# Designing a minibinder for a DUF370 protein

How does a small protein grip a surface that is partly oily and partly charged? This site offered strand backbone to pair with and nonpolar side chains to cover, with acidic and basic groups close by. The target was a DUF370 domain-containing protein from Eubacteriales, possibly a single domain of it, and the binder had 94 residues. However plausible they seem, all the structures and binding effects here were computed, and none was measured.

The target sequence: MILHIGAREMVFLKDIVAIIRYEGLSQSKDGKSYLGELKAQNHLVDISGGRPSSLVVLKDGRCYLSAISAPTLLHRYEEGGLLDGDEQL

The starting binder: NEEEKEELEKTIKRFIKTLKPLLKIIKDAKDDPDSFEIYFLPLFDSEEYRVISKIFKKNKELRDKFEELEKEGYDKNKYAKAIFEFLRFIENLQ

Here is the predicted structure of the unmutated complex.
Amino acid sequence: MILHIGAREMVFLKDIVAIIRYEGLSQSKDGKSYLGELKAQNHLVDISGGRPSSLVVLKDGRCYLSAISAPTLLHRYEEGGLLDGDEQL
Amino acid sequence: NEEEKEELEKTIKRFIKTLKPLLKIIKDAKDDPDSFEIYFLPLFDSEEYRVISKIFKKNKELRDKFEELEKEGYDKNKYAKAIFEFLRFIENLQ
């Protein structure tokens, strides 16, 4: 089972630990520090096209900045994600 | 089998390292959930859960709290609090 997270990127549902609203991260000192550390470690992949809406955190420490909102990604996750090769958007 | 258990333990250790930097963010979400939304997804599949449950057998308080919150189902406010306490417990295992 996979989750489509934007820009043709997909991740396995089992690999996801959290989905975080970007606005809260970008407006808090702790969120800014976290994002800065991810960038310094090369663990942050920006696929938002300059319009970040959510951060998808994986079990291995990689994170994606997505243009898809956190509530939308949560809804997709709750529906069981997408099968491989099944594009619906 | 023993190879699957060892790989699961390795995955759990990596997972814990991923969650530790989030402790400050989780604290903010617990204190002000409407302004700072974090959605924790089901943390473990059934196999991962069985391994972690064995570890938690010696910590009755955390096991009881996790079981009580599982009755609530997914709810960002209740899960944020439970995840915060769970991560603090796991951090102390390191």

At the start, the binder's first helix lay against target L25 and Y34, while binder residues 37 to 41 ran alongside the target strand spanning V17 to R21. Each design was made from the running best and compared with it. Mutated positions are always the binder's.

## L to W at position 22

With L to W at position 22, the predicted verdict for binding was impairment. The leucine, in the first helix, had rested against target Y34, and with tryptophan no reliable complex emerged. The rigid double ring was probably too bulky for that space.

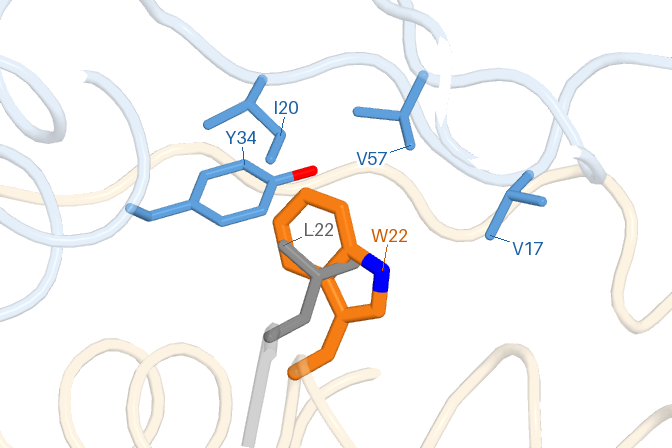
L to W at position 22 near target V17, I20, Y34 and V57, with the old side chain gray, the new one orange and the target's residues blue. These views use one predicted model apiece and draw its polar contacts as dashes; the description keeps to bonds found in a majority of the models.

## L to M at position 22

With L to M at position 22, the modelled interface was likely better than that of the running best. Methionine kept the same partner, target Y34, so the gain involved no new contact. A slender, flexible chain may fit against that ring more comfortably than branched leucine or bulky tryptophan. The mutation was carried forward.

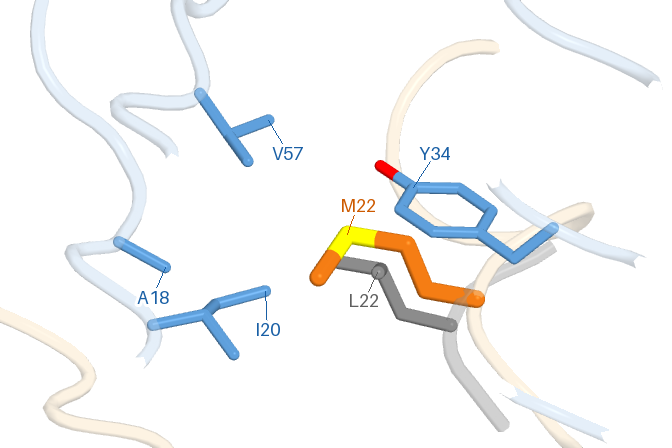
L to M at position 22, with target A18, I20, Y34 and V57.

## I to F at position 25

Changing I to F at position 25 left the binder's predicted hold looser. The isoleucine, one helical turn further on, had touched target L25, D30 and Y34. Phenylalanine kept all three and reached target I20, while binder L43 gained a backbone hydrogen bond to target K59. The added contacts did not explain the loss, though the ring may have fitted awkwardly.

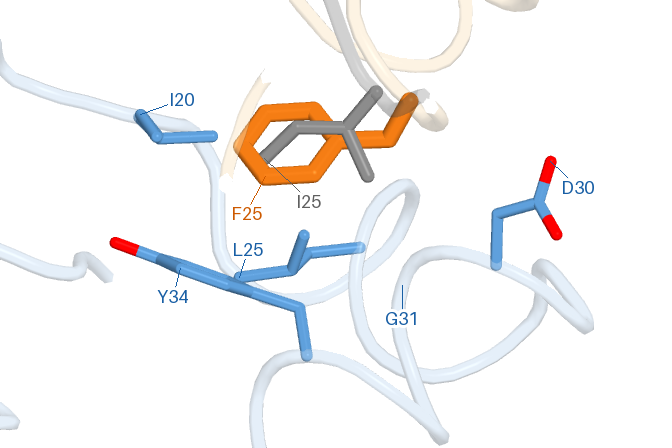
I to F at position 25, with target I20, L25, D30, G31 and Y34.

## P to I at position 21, Y to F at position 39

For the design with P to I at position 21 and Y to F at position 39, predicted affinity declined sharply. The helix proline had leaned on target Y34. The strand tyrosine had paired with the backbone of target I19 and nestled against I19, A70 and L74. No convincing arrangement remained, and the proline's replacement could not be separated from the loss of the hydroxyl.

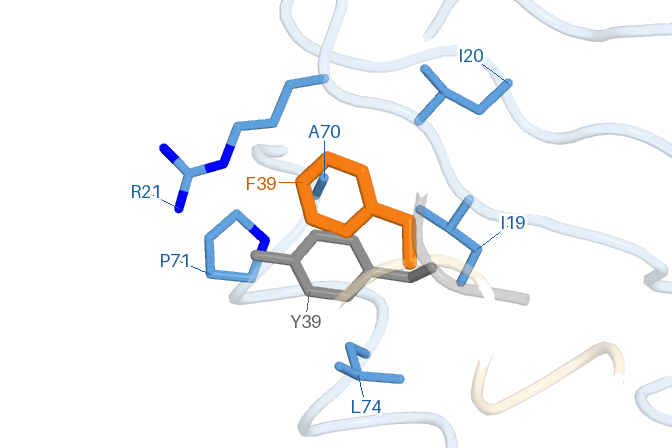
Y to F at position 39, with target I19, R21, A70, P71 and L74.

## I to H at position 25, F to L at position 40

With I to H at position 25 and F to L at position 40, the computed verdict was impairment, and the binder's placement became uncertain. Histidine brought a polar ring to the spot beside target L25 and Y34. Leucine removed the aromatic ring that had covered target A18. Either could have weakened the nonpolar packing.

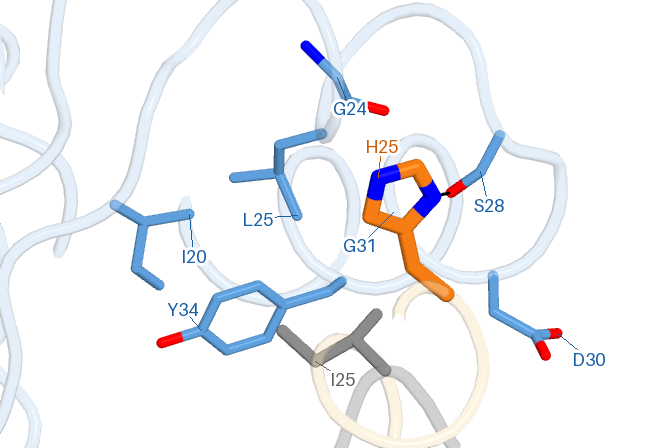
I to H at position 25, with target I20, L25, S28, D30 and Y34.

## I to E at position 25

With I to E at position 25, the modelled interface was likely far worse than that of the running best. No dependable pose replaced the isoleucine's contacts with target L25, D30 and Y34. A carboxylate here would plausibly pay twice, shedding water to sit among nonpolar groups and facing the negative charge of target D30.

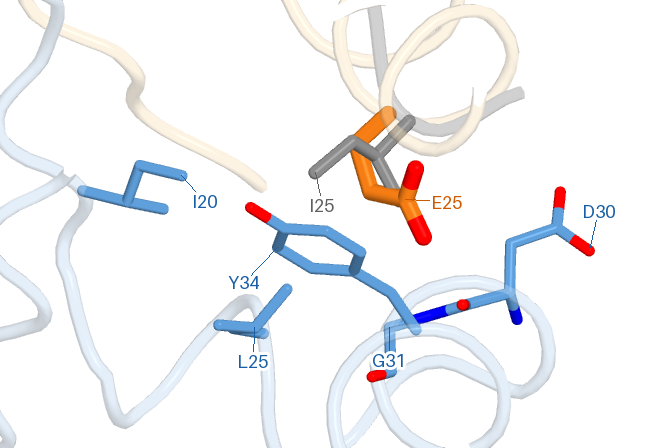
I to E at position 25, with target I20, L25, D30, G31 and Y34.

## P to V at position 21, Y to N at position 39

Changing P to V at position 21 and Y to N at position 39 left the predicted hold much looser, with no settled pose. Valine replaced the proline against target Y34, and small, polar asparagine replaced the ring against target I19, A70 and L74. Losing that nonpolar cover could have been costly, but again the two mutations were confounded.

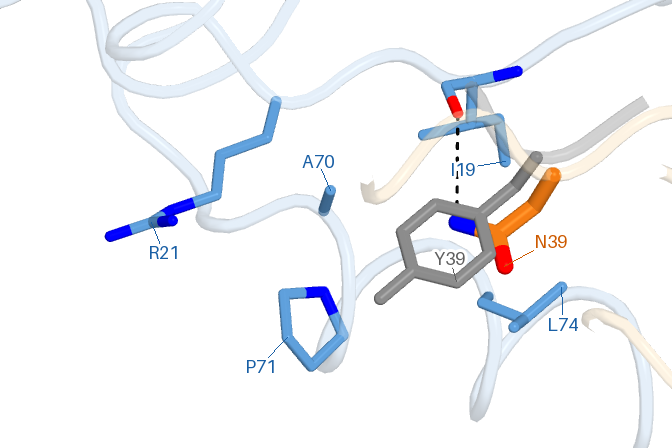
Y to N at position 39, with target I19, R21, A70, P71 and L74.

## I to Q at position 25, D to Y at position 28

For the design with I to Q at position 25 and D to Y at position 28, expected affinity fell steeply. The aspartate had sat against target D30, so tyrosine removed a pairing of like charges, yet no credible complex formed. A polar glutamine would fit the pattern of losses at position 25, although the bulky tyrosine may also have contributed.

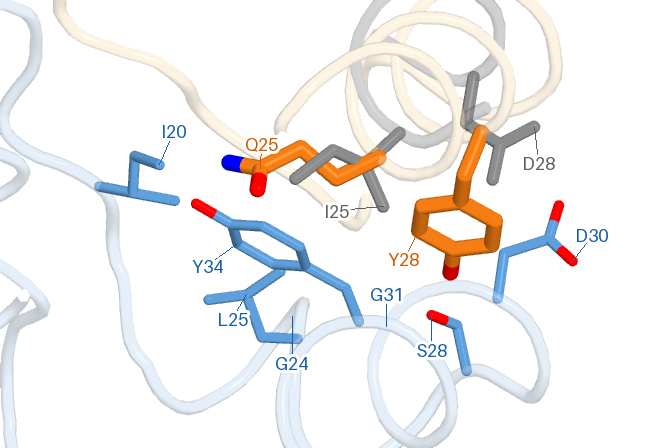
I to Q at position 25 and D to Y at position 28, with target L25, S28, D30 and Y34.

## P to F at position 21

With P to F at position 21, the predicted verdict was severe impairment. Proline had touched target Y34, whereas phenylalanine gave no trustworthy pose. Here the proline was changed alone. Its compact ring, or the shape it imposed on the helix, probably mattered, which would also fit the losses in the designs carrying isoleucine and valine there.

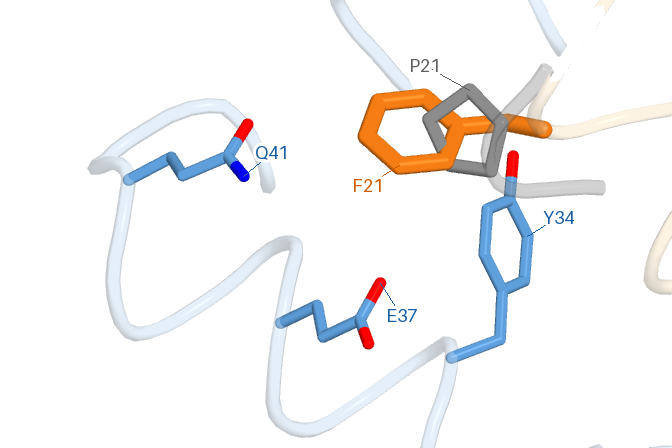
P to F at position 21, with target Y34, E37 and Q41.

## L to A at position 43

With L to A at position 43, the modelled interface was likely about equal to that of the running best. This loop residue gave up its contact with target V17 and made a backbone hydrogen bond to target K59. The leucine side chain seemed dispensable, or else the bond compensated. The running best kept its leucine.

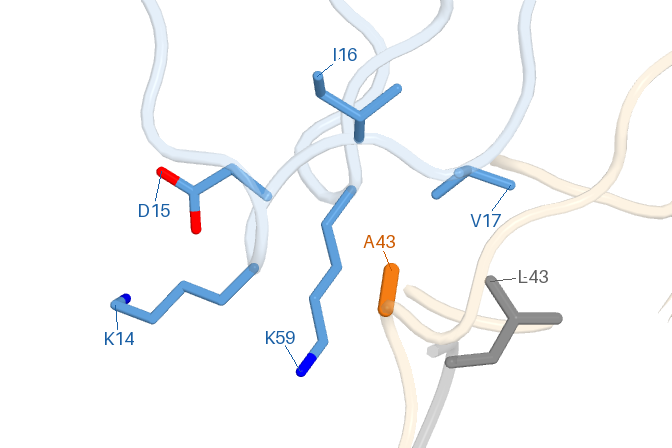
L to A at position 43, with the old binder laid onto the new pose and target I16, V17 and K59 drawn.

## D to S at position 28, P to V at position 42

Changing D to S at position 28 and P to V at position 42 left the predicted hold looser. Serine replaced the like-charge pairing with a hydrogen bond to target D30. Valine kept the loop proline's contact with target Y77 and added target I16 and V17, while binder L43 lost touch with V17. The contacts offered no clear explanation, though removing proline may have made the loop less rigid.

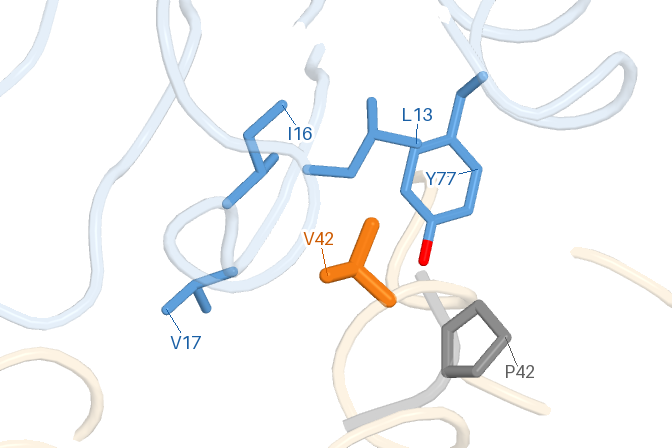
P to V at position 42, with target L13, I16, V17 and Y77.

## K to H at position 24, E to P at position 37

For the design with K to H at position 24 and E to P at position 37, computed affinity declined sharply, and no reliable pose was found. The lysine had lain against target D30. The glutamate had held target R21 through both backbone pairing and a salt bridge. Proline has neither a charge nor an amide hydrogen, making it a natural suspect, but it was not tested alone.

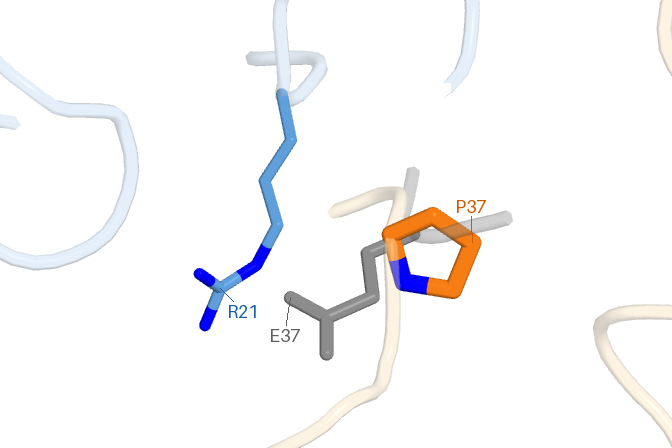
E to P at position 37, with target R21.

## F to T at position 15

With F to T at position 15, the predicted verdict was improvement. The phenylalanine, in the first helix, had touched target V17. Threonine instead lay against target K59, and binder L19 regained the contact with V17 that it had in the starting design. The smaller side chain may have let the helix settle more comfortably. This design became the running best.

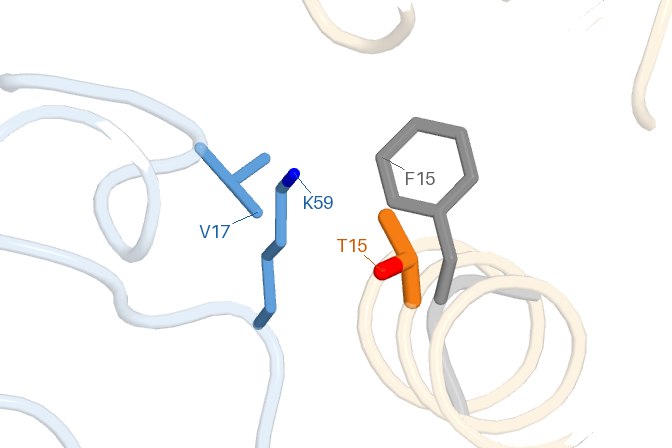
F to T at position 15, with target V17 and K59.

## R to E at position 14, E to V at position 72

With R to E at position 14 and E to V at position 72, the modelled interface was likely better than that of the running best. Arginine had touched target K59 and D60, and glutamate touched only D60. Position 72, in the third helix, had no lasting target contact before or after. Removing a positive charge near K59 might have helped, but an acid beside D60 was no obvious advantage, so the cause stayed unclear. Both mutations were kept.

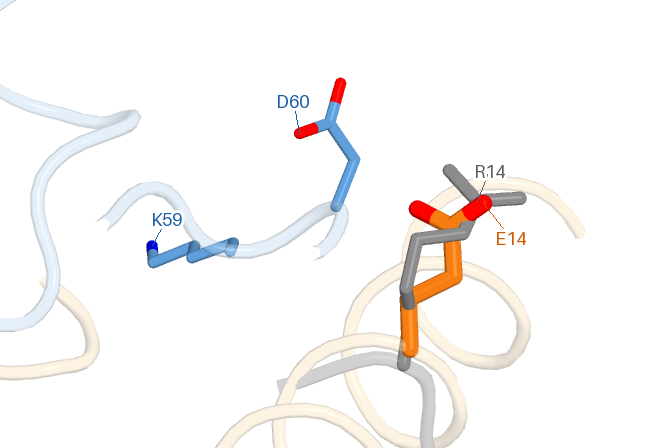
R to E at position 14, with target K59 and D60.

## L to R at position 43

Changing L to R at position 43 left the predicted hold far looser. Arginine retained the backbone hydrogen bond to target K59 that the leucine now made, but lost the contact with target V17. Alanine had given up that contact without evident cost, so the likelier problem was a long, positive side chain near the target's lysine.

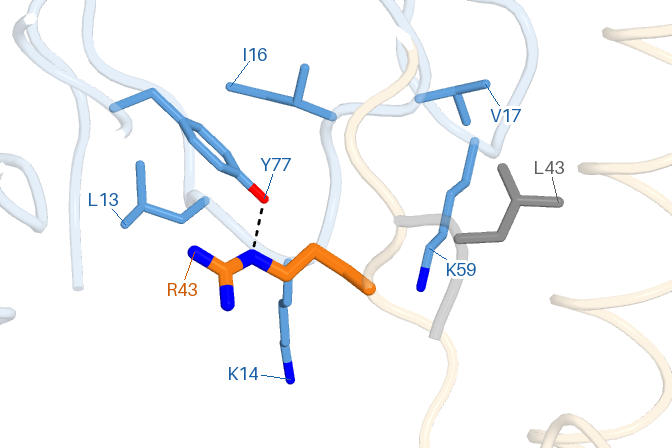
L to R at position 43, with target K14, I16, V17, K59 and Y77.

## D to E at position 28, K to I at position 30

For the design with D to E at position 28 and K to I at position 30, predicted affinity improved. Glutamate still sat near the like charge of target D30, but it also formed a hydrogen bond to target S28, perhaps thanks to its longer reach. Binder position 30 made no steady target contact with either side chain. Neither mutation could be credited alone, and both were carried forward.

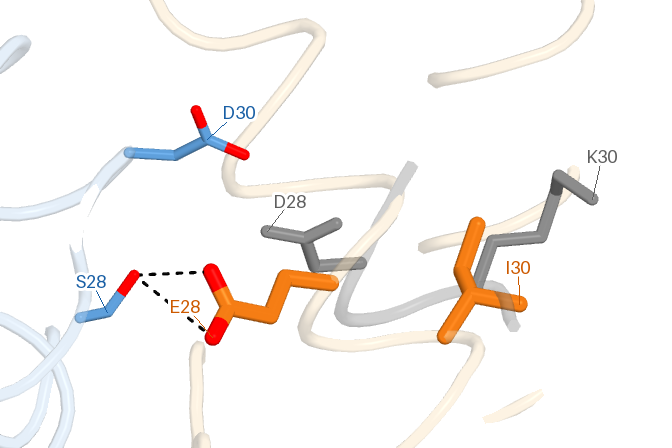
D to E at position 28 and K to I at position 30, with target S28 and D30.

## L to R at position 43, K to E at position 54

With L to R at position 43 and K to E at position 54, the computed verdict was severe impairment. This time arginine lost both target V17 and the hydrogen bond to target K59. Position 54, in the second helix, had no steady contact either way. Binder T11 came to touch K59, but binder E37 lost its salt bridge to target R21. The result echoed that of arginine alone.

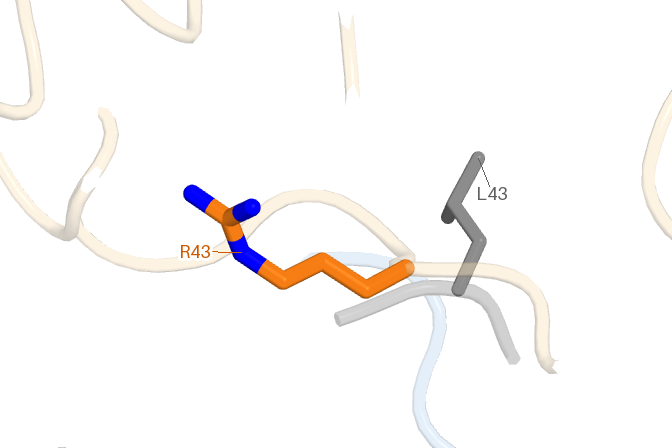
L to R at position 43, with the old binder laid onto the new pose and no target residue close enough to be drawn.

## F to H at position 40

With F to H at position 40, the modelled interface was likely worse than that of the running best. This strand phenylalanine had covered target V17 and A18, which histidine only grazed. Binder Y39 gained a contact with target P71, but the smaller, more polar ring at position 40 was probably a poorer match for its nonpolar patch.

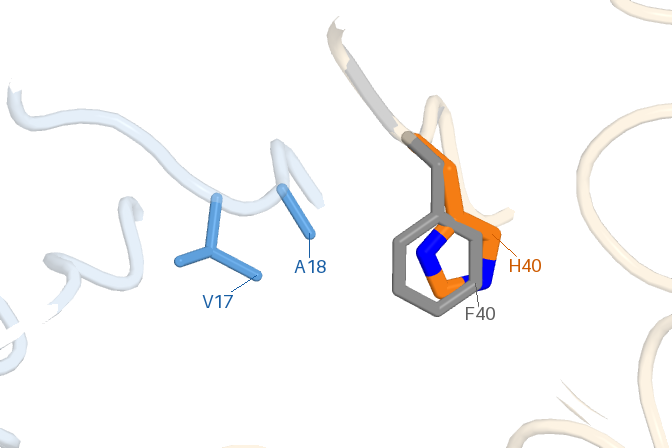
F to H at position 40, with target V17 and A18.

## What this target wants from a binder

The best design overall combined six mutations: R to E at position 14, F to T at 15, L to M at 22, D to E at 28, K to I at 30 and E to V at 72. It was predicted to bind far better than the start, with a confidently modelled interface.

Its sequence: NEEEKEELEKTIKETIKTLKPMLKIIKEAIDDPDSFEIYFLPLFDSEEYRVISKIFKKNKELRDKFEELEKVGYDKNKYAKAIFEFLRFIENLQ

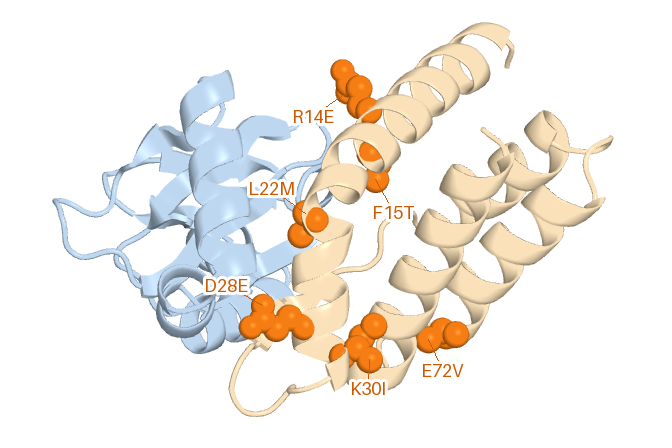
The whole final complex, with the target pale blue, the binder pale orange and the side chains that differ from the start as orange spheres.

The predictions favored a binder with a paired strand beside a closely fitting helix. Along the strand and adjoining loop, binder E37, Y39 and L41 bonded to the backbone of target R21, I19 and V17. An acid at position 37 complemented target R21, a ring at 39 covered target I19, A70 and L74, and phenylalanine at 40 suited target V17 and A18. Only the preference at 40 was tested in isolation.

In the helix, the predictions favored compact proline at position 21, flexible methionine at 22 and aliphatic isoleucine at 25, all against target Y34. Near target K59, they preferred small threonine to phenylalanine at 15, while binder T18 bonded to the backbone of target K59 and G61. Glutamates at 14 and 28 belonged to designs with better predicted binding, though each arrived with a second mutation.

The predictions argued against large rings at binder positions 21, 22 and 25, polar or acidic side chains at 25, histidine at 40 and arginine at 43. Proline in the paired strand remained suspect. Extra contacts alone did not assure better predicted binding, and the fit of each side chain appeared to matter more.